# Side-chain swaps in a minibinder against a Methanocella acetyltransferase

The target is a Methanocella protein annotated as "acetyltransferase, including N-acetylases of ribosomal protein".

Target sequence: MEDYRIRTCHLELIAGSVMLMKADLQGRESLAAALGAEVGDGWPPGVWAEAREEFLSRLEGHPGLFGWLGWYWVLVEDKRTLIGIGGFTGAPFNGEAMIGYSVIGPYRRRGYGSEAVRALIDWAFAHHGVRRIVAETHAHNKASIRLLEKCGFEYAGKGFETGTERYVLKREKIG

Starting binder sequence: SYADLFPNAKKRRPRFKKLAEKLRAKLGGKNEELFDFIEDLLNSDDEETLAKGQFLTWRILFIKFFGNKGKDLPFNQ

Predicted complex (target, then binder):
Amino acid sequence: MEDYRIRTCHLELIAGSVMLMKADLQGRESLAAALGAEVGDGWPPGVWAEAREEFLSRLEGHPGLFGWLGWYWVLVEDKRTLIGIGGFTGAPFNGEAMIGYSVIGPYRRRGYGSEAVRALIDWAFAHHGVRRIVAETHAHNKASIRLLEKCGFEYAGKGFETGTERYVLKREKIG
Amino acid sequence: SYADLFPNAKKRRPRFKKLAEKLRAKLGGKNEELFDFIEDLLNSDDEETLAKGQFLTWRILFIKFFGNKGKDLPFNQ
């Protein structure tokens, strides 16, 4: 299996392996050692604590999902710092992959979210069979909607959950 | 197929039922019909239907991960 790492201008995105997700579940010190990065008190963000356990279970049961789940977002300066988590809900289904992410509070509003999301979009579209990427967010969340629109997503109707909207980014090449 | 995305669906049923109940509790009453539908899918003996229930539960979890928790603060100023 190839090591999935994506280097961007400021970040290194590291695909969640069985080893990394186990370290995450063990605690911040274990995750920091496994990533070679500082992991602060804000970890894990949001509902990631529940999500990471199921992500690990799915990867253990289906190794082909590697790269199609969560990615650890490491800010690379003089030091390495874990600033977020983001990626996909699973392998593409009917040509579609769903993206999501979270950035730890001190690192928000610095462009890192859009930088990582664009890199993950490019990674996904490099794979045969991915025709579109989707995201769903609450209709009142203007910051999320603006980010999705800046990345080229277009409104595509009501989301599955009441109060949410679906946004779609289609592959434009050859298409 | 949904069963390809969520293999061993019957083995995972108890875990996904528990997850769906946690999500229902967090969302309050706005999504009762949606969670009733998911519960029906999660109770199915048909593997593809059960896997669909797991897929939809997972999708709701991921939306909460992405939209609500990650959006409590602005992305980019």

All structures here are computer models, and every effect on binding is predicted from them rather than measured.

## The binder's helices and C-terminal loop

With Asp72→Lys, a charge reversal in its C-terminal loop, the binder is predicted to hold the target about as firmly as before. Neither version settles into a reliable pose, so no contacts can explain the result. The starting design remains the reference, the best design so far and the basis for the next variant.

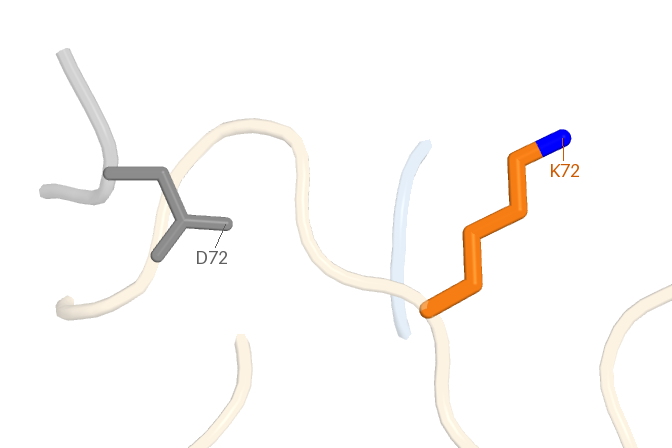
Asp72→Lys, with the old binder overlaid on the new pose, shows the old side chain in gray and the new in orange, while target residues, blue in close-ups, are too distant to appear. Throughout, dashed lines are the polar contacts of just the one model drawn; only those that persist from model to model count as bonds in the text.

Introducing Arg15→Tyr, Leu56→Met and Phe75→Gln gives no real shift in predicted binding. Tyr15 in helix 1 rests against target Glu54 and hydrogen-bonds to it, Met56 in helix 3 meets target Phe160, and loop residue Gln75 finds no lasting partner. The reference offers no dependable pose for comparison, and the swaps are dropped.

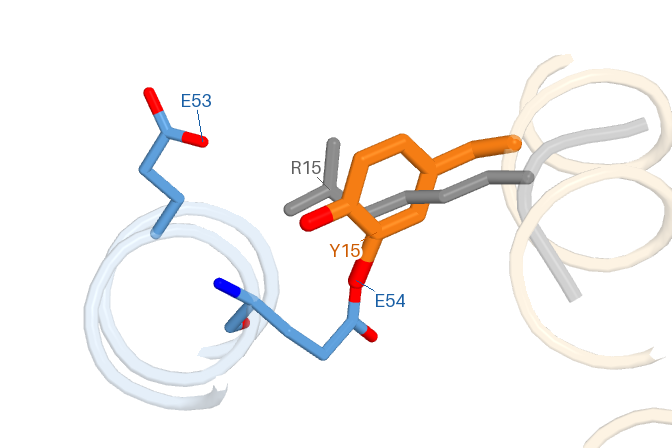
Arg15→Tyr is shown with target Glu53 and Glu54.

The computed verdict on Ile63→Val, Lys64→Tyr and Phe65→Val, all in helix 3, is greatly improved binding. The binder now has a defined pose: Val63 touches target Glu161, Tyr64 lies against target Val47 and hydrogen-bonds to Glu50, and Val65 meets target Val47 and Trp48. Covering these nonpolar side chains plausibly helps, although no single swap can take the credit. This variant becomes the reference.

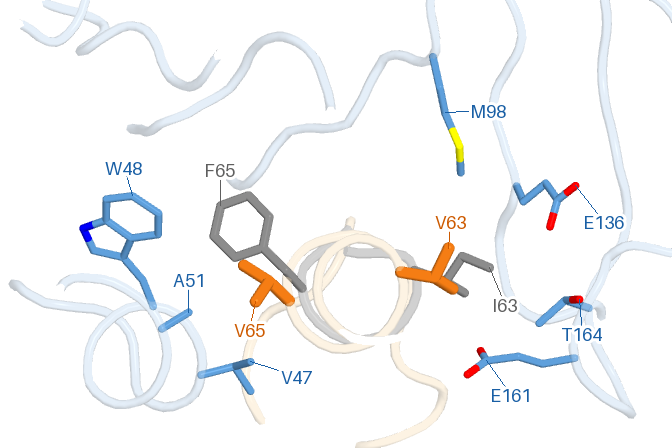
Phe65→Val and Ile63→Val are shown with target residues including Val47, Trp48 and Glu161.

For Val65→Phe, Asn76→Lys and Gln77→Asn, the predicted effect on binding is strongly unfavorable. Phe65 keeps valine's partners, target Val47 and Trp48, and also reaches Ile85. In the binder's tail, position 76 stays free and Asn77 picks up target Ala143. Other contacts form, but those with target Phe93 through Tyr2, Arg58 through Leu5 and Thr162 through Lys30 disappear, suggesting that the larger ring shifts the whole binder. The reference stands.

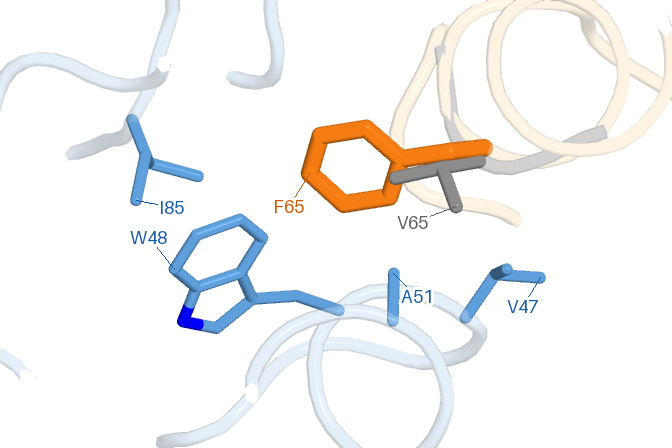
Val65→Phe is shown with target Val47, Trp48, Ala51 and Ile85.

## The target's Phe93 and Trp48 patches

With Tyr2→Leu in its N-terminal loop, the binder is expected to grip the target about as firmly as the reference does. Either side chain lies against target Phe93, so this nonpolar contact apparently needs no aromatic partner. Elsewhere, Arg59 gains packing with target Met98 and Trp58 loses packing with target Thr89. Tyr2 is retained.

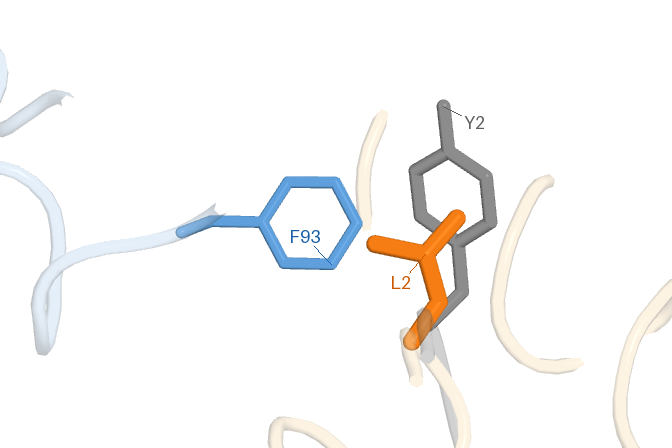
Tyr2→Leu is shown beside target Phe93.

Combining Val65→Phe, Phe75→Glu and Gln77→Asn brings a steep decline in predicted binding. Position 75 has no stable contact before or after, and Asn77 only grazes target His140. Phe65 again extends to target Ile85, while binder Phe66 loses target Trp48 and gains Gly86. Hydrogen bonds from Asn31 to target Thr162 and from Gly67 to target His138 also break.

Both variants that restore Phe65 also carry Asn77, so neither isolates it. Still, crowding at position 65 is a likelier cause than a small change at the chain's tip. The reference is unchanged.

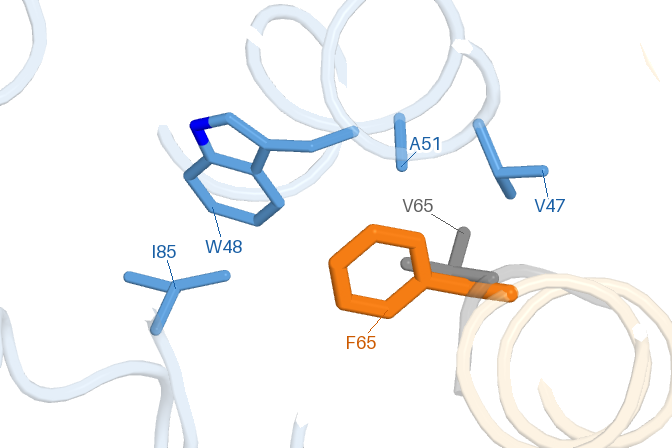
Val65→Phe in this variant is shown among target Val47, Trp48, Ala51 and Ile85.

## The loop around target Thr162

The verdict on Asn31→Asp, in the loop between binder helices 1 and 2, is improved binding in the model. Like asparagine, aspartate hydrogen-bonds to both the backbone and side chain of target Thr162, and it also packs against that residue. A carboxylate is a strong hydrogen-bond acceptor, which may outweigh the repulsion from nearby target Glu161. Asp31 is carried forward in the new reference.

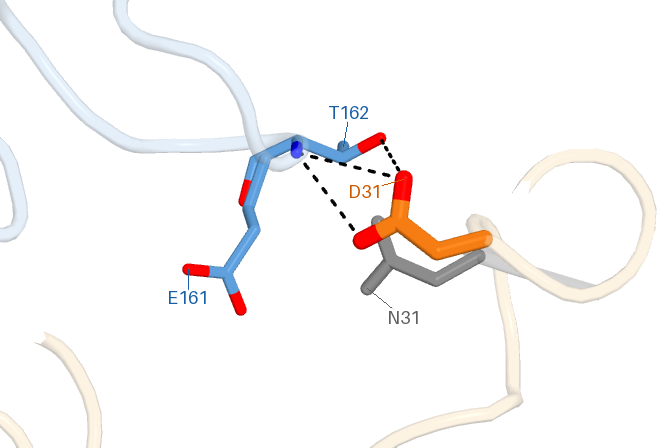
Asn31→Asp is shown with target Glu161 and Thr162.

## Helix 3 against the target's strands and helix

The computed effect of Phe66→Ile on binding is highly unfavorable. The phenyl ring spans target Trp48, Phe55, Ile85, Gly100 and Tyr101, whereas isoleucine reaches only Gly100 and Tyr101. The backbone hydrogen bond between binder Gly67 and target His138 is also lost. The shorter, branched side chain probably leaves this hydrophobic pocket underfilled, and Phe66 stays.

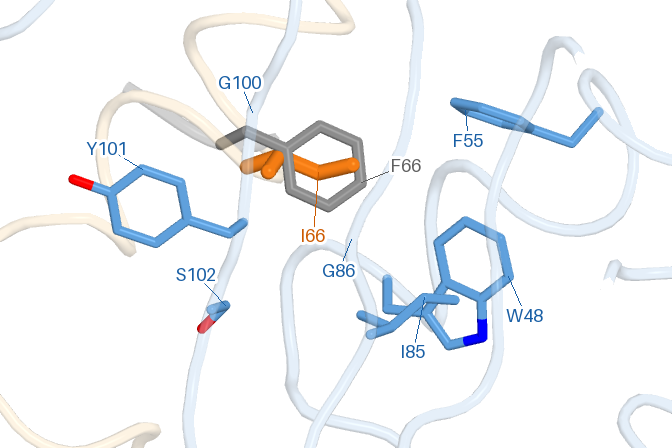
Phe66→Ile is shown with target residues including Trp48, Phe55, Ile85, Gly100 and Tyr101.

With Val63→Tyr, the binder is predicted to hold the target far less firmly. In the current reference, valine merely brushes target Met98, Glu136, Glu161 and Thr164. Tyrosine presses against the latter two, but binder Phe62 loses target Phe55, Asp31 loses its packing with target Thr162, and Gly67 loses its bond to target His138. The added bulk seems to lever helix 3 out of place, and the swap is discarded.

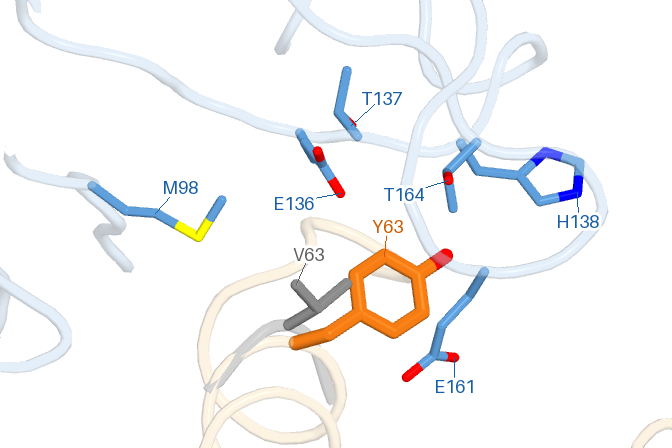
Val63→Tyr is shown with target residues including Met98, Glu136, His138, Glu161 and Thr164.

Introducing Trp58→Phe yields no appreciable shift in modelled binding. Tryptophan lies against target Glu54, Phe55, Arg58 and Thr89 and hydrogen-bonds to Thr89. Phenylalanine cannot form those bonds but keeps all the packing except that with Glu54. An aromatic ring may be enough here, or new contacts, such as binder Leu61 with target Ala51, may compensate. The reference keeps Trp58.

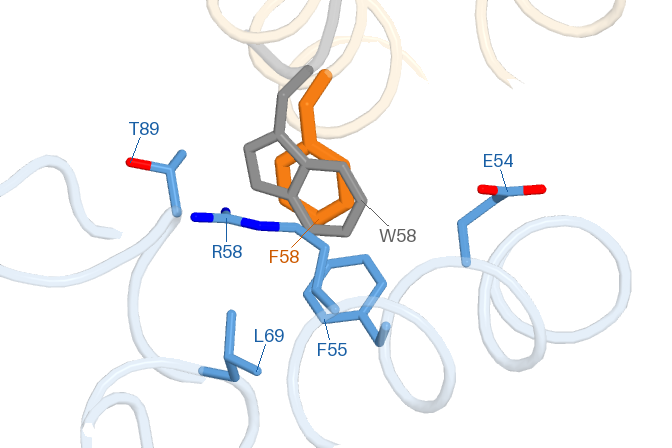
Trp58→Phe is shown with target Glu54, Phe55, Arg58, Leu69 and Thr89.

The predicted verdict on Trp58→Phe together with Asn68→Gly and Asp72→Lys is essentially unchanged binding. Here Phe58 retains all of tryptophan's packing partners and adds target Leu69. In the binder's C-terminal loop, Asn68 rests on target His138, whereas Gly68 only skims His138 and Asn141. Position 72 stays unengaged with either charge. Neither loop side chain appears essential, and none of the swaps is kept.

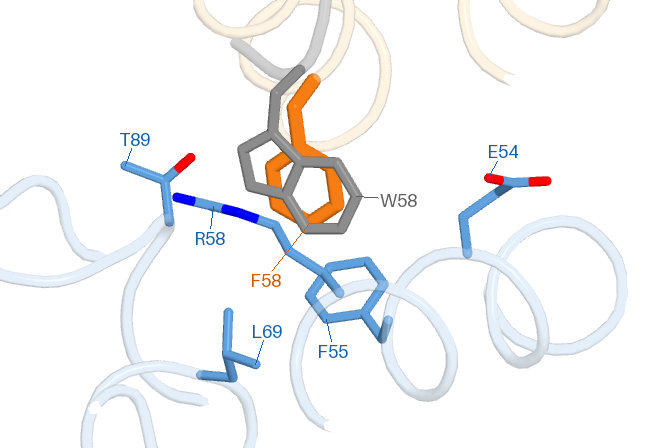
Trp58→Phe in the combined variant is shown among target Glu54, Phe55, Arg58, Leu69 and Thr89.

For Phe62→Val, the expected effect on binding is severely unfavorable. The ring contacts target Phe55, Phe88, Thr89 and the strand from Met98 to Gly100, while valine retains only Thr89 and Met98. New contacts from Val63 to target Glu161 and from Phe75 to target Ser102 evidently cannot offset what is probably a vacated pocket. Phe62 remains.

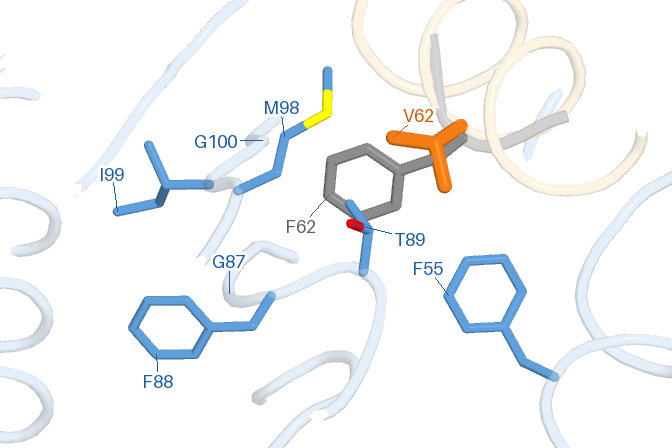
Phe62→Val is shown with target residues including Phe55, Phe88, Thr89 and Met98.

## The binder's N-terminal loop

With Leu5→Phe, the modelled binder holds the target less firmly. Both residues make a backbone hydrogen bond to target Arg58 and lean on Phe93, and the ring additionally touches target Gly90. However, binder Arg12 loses a hydrogen bond to target Ser57, and Trp58 loses one to target Thr89. Fitting in the rigid ring may disturb these neighboring contacts. The reference stands.

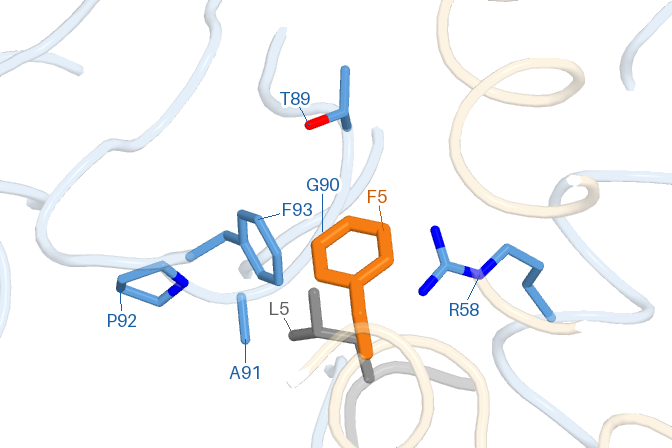
Leu5→Phe is shown with target residues including Arg58, Thr89, Gly90 and Phe93.

Introducing Leu5→Arg produces no clear shift in predicted binding. Arginine preserves leucine's contacts and adds hydrogen bonds to target His62 and the backbone of Pro92. Its flexible chain may fit where a ring does not. Binder Trp58 again loses a bond to target Thr89, so that loss alone is unlikely to explain the Phe5 result. The swap is not adopted.

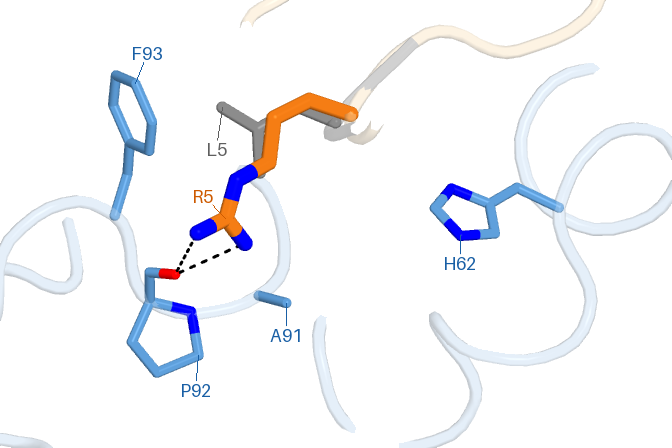
Leu5→Arg is shown with target His62, Ala91, Pro92 and Phe93.

The computed verdict on Leu5→Glu is practically unchanged binding. Glutamate keeps the backbone bond to target Arg58 and the contact with Phe93. Elsewhere, gains such as Leu73 against target Val47 accompany losses such as Val65 against target Trp48. Position 5 thus seems to accept flexible side chains of either charge. Leu5 stays.

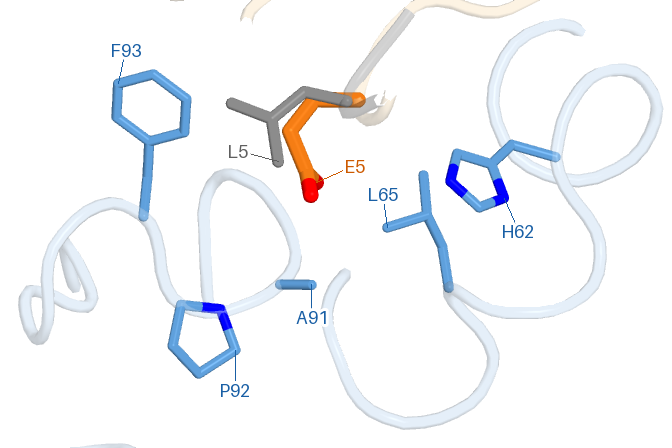
Leu5→Glu is shown with target residues including His62, Pro92 and Phe93.

## The whole interface

The best design overall carries Asn31→Asp, Ile63→Val, Lys64→Tyr and Phe65→Val. It is predicted to bind far better than the starting design, and its interface is modelled with confidence.

Final binder sequence: SYADLFPNAKKRRPRFKKLAEKLRAKLGGKDEELFDFIEDLLNSDDEETLAKGQFLTWRILFVYVFGNKGKDLPFNQ

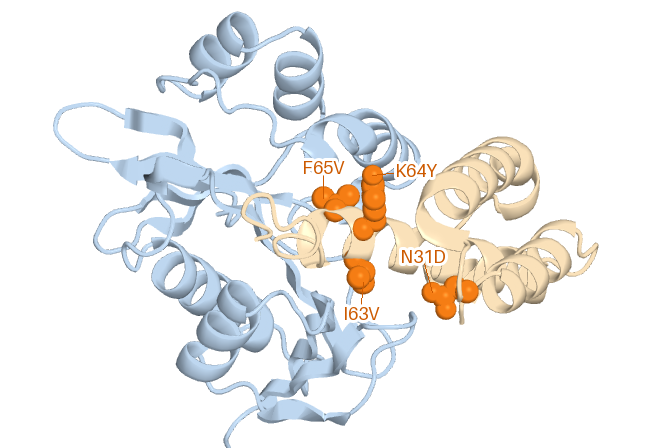
The final complex is shown with the target in pale blue, the binder in pale orange and the side chains that differ from the start as orange spheres.

The predictions favor a binder whose helix 3 carries the interface, with phenylalanines at 62 and 66 filling the space between the target's helix and strands. Position 58 accepts either tryptophan or phenylalanine. Beside these rings, the models prefer compact valines at 63 and 65, along with Tyr64 facing target Val47 and Glu50, although that tyrosine is never tested alone. Outside helix 3, they favor aspartate at 31 against target Thr162.

The periphery appears more permissive: binder position 2 takes tyrosine or leucine, and position 5 takes leucine, arginine or glutamate, each against target Phe93. The predictions argue against smaller, branched side chains at 62 or 66, and against aromatic bulk at 5, 63 and probably 65, where extra local contacts come at the expense of others across the interface.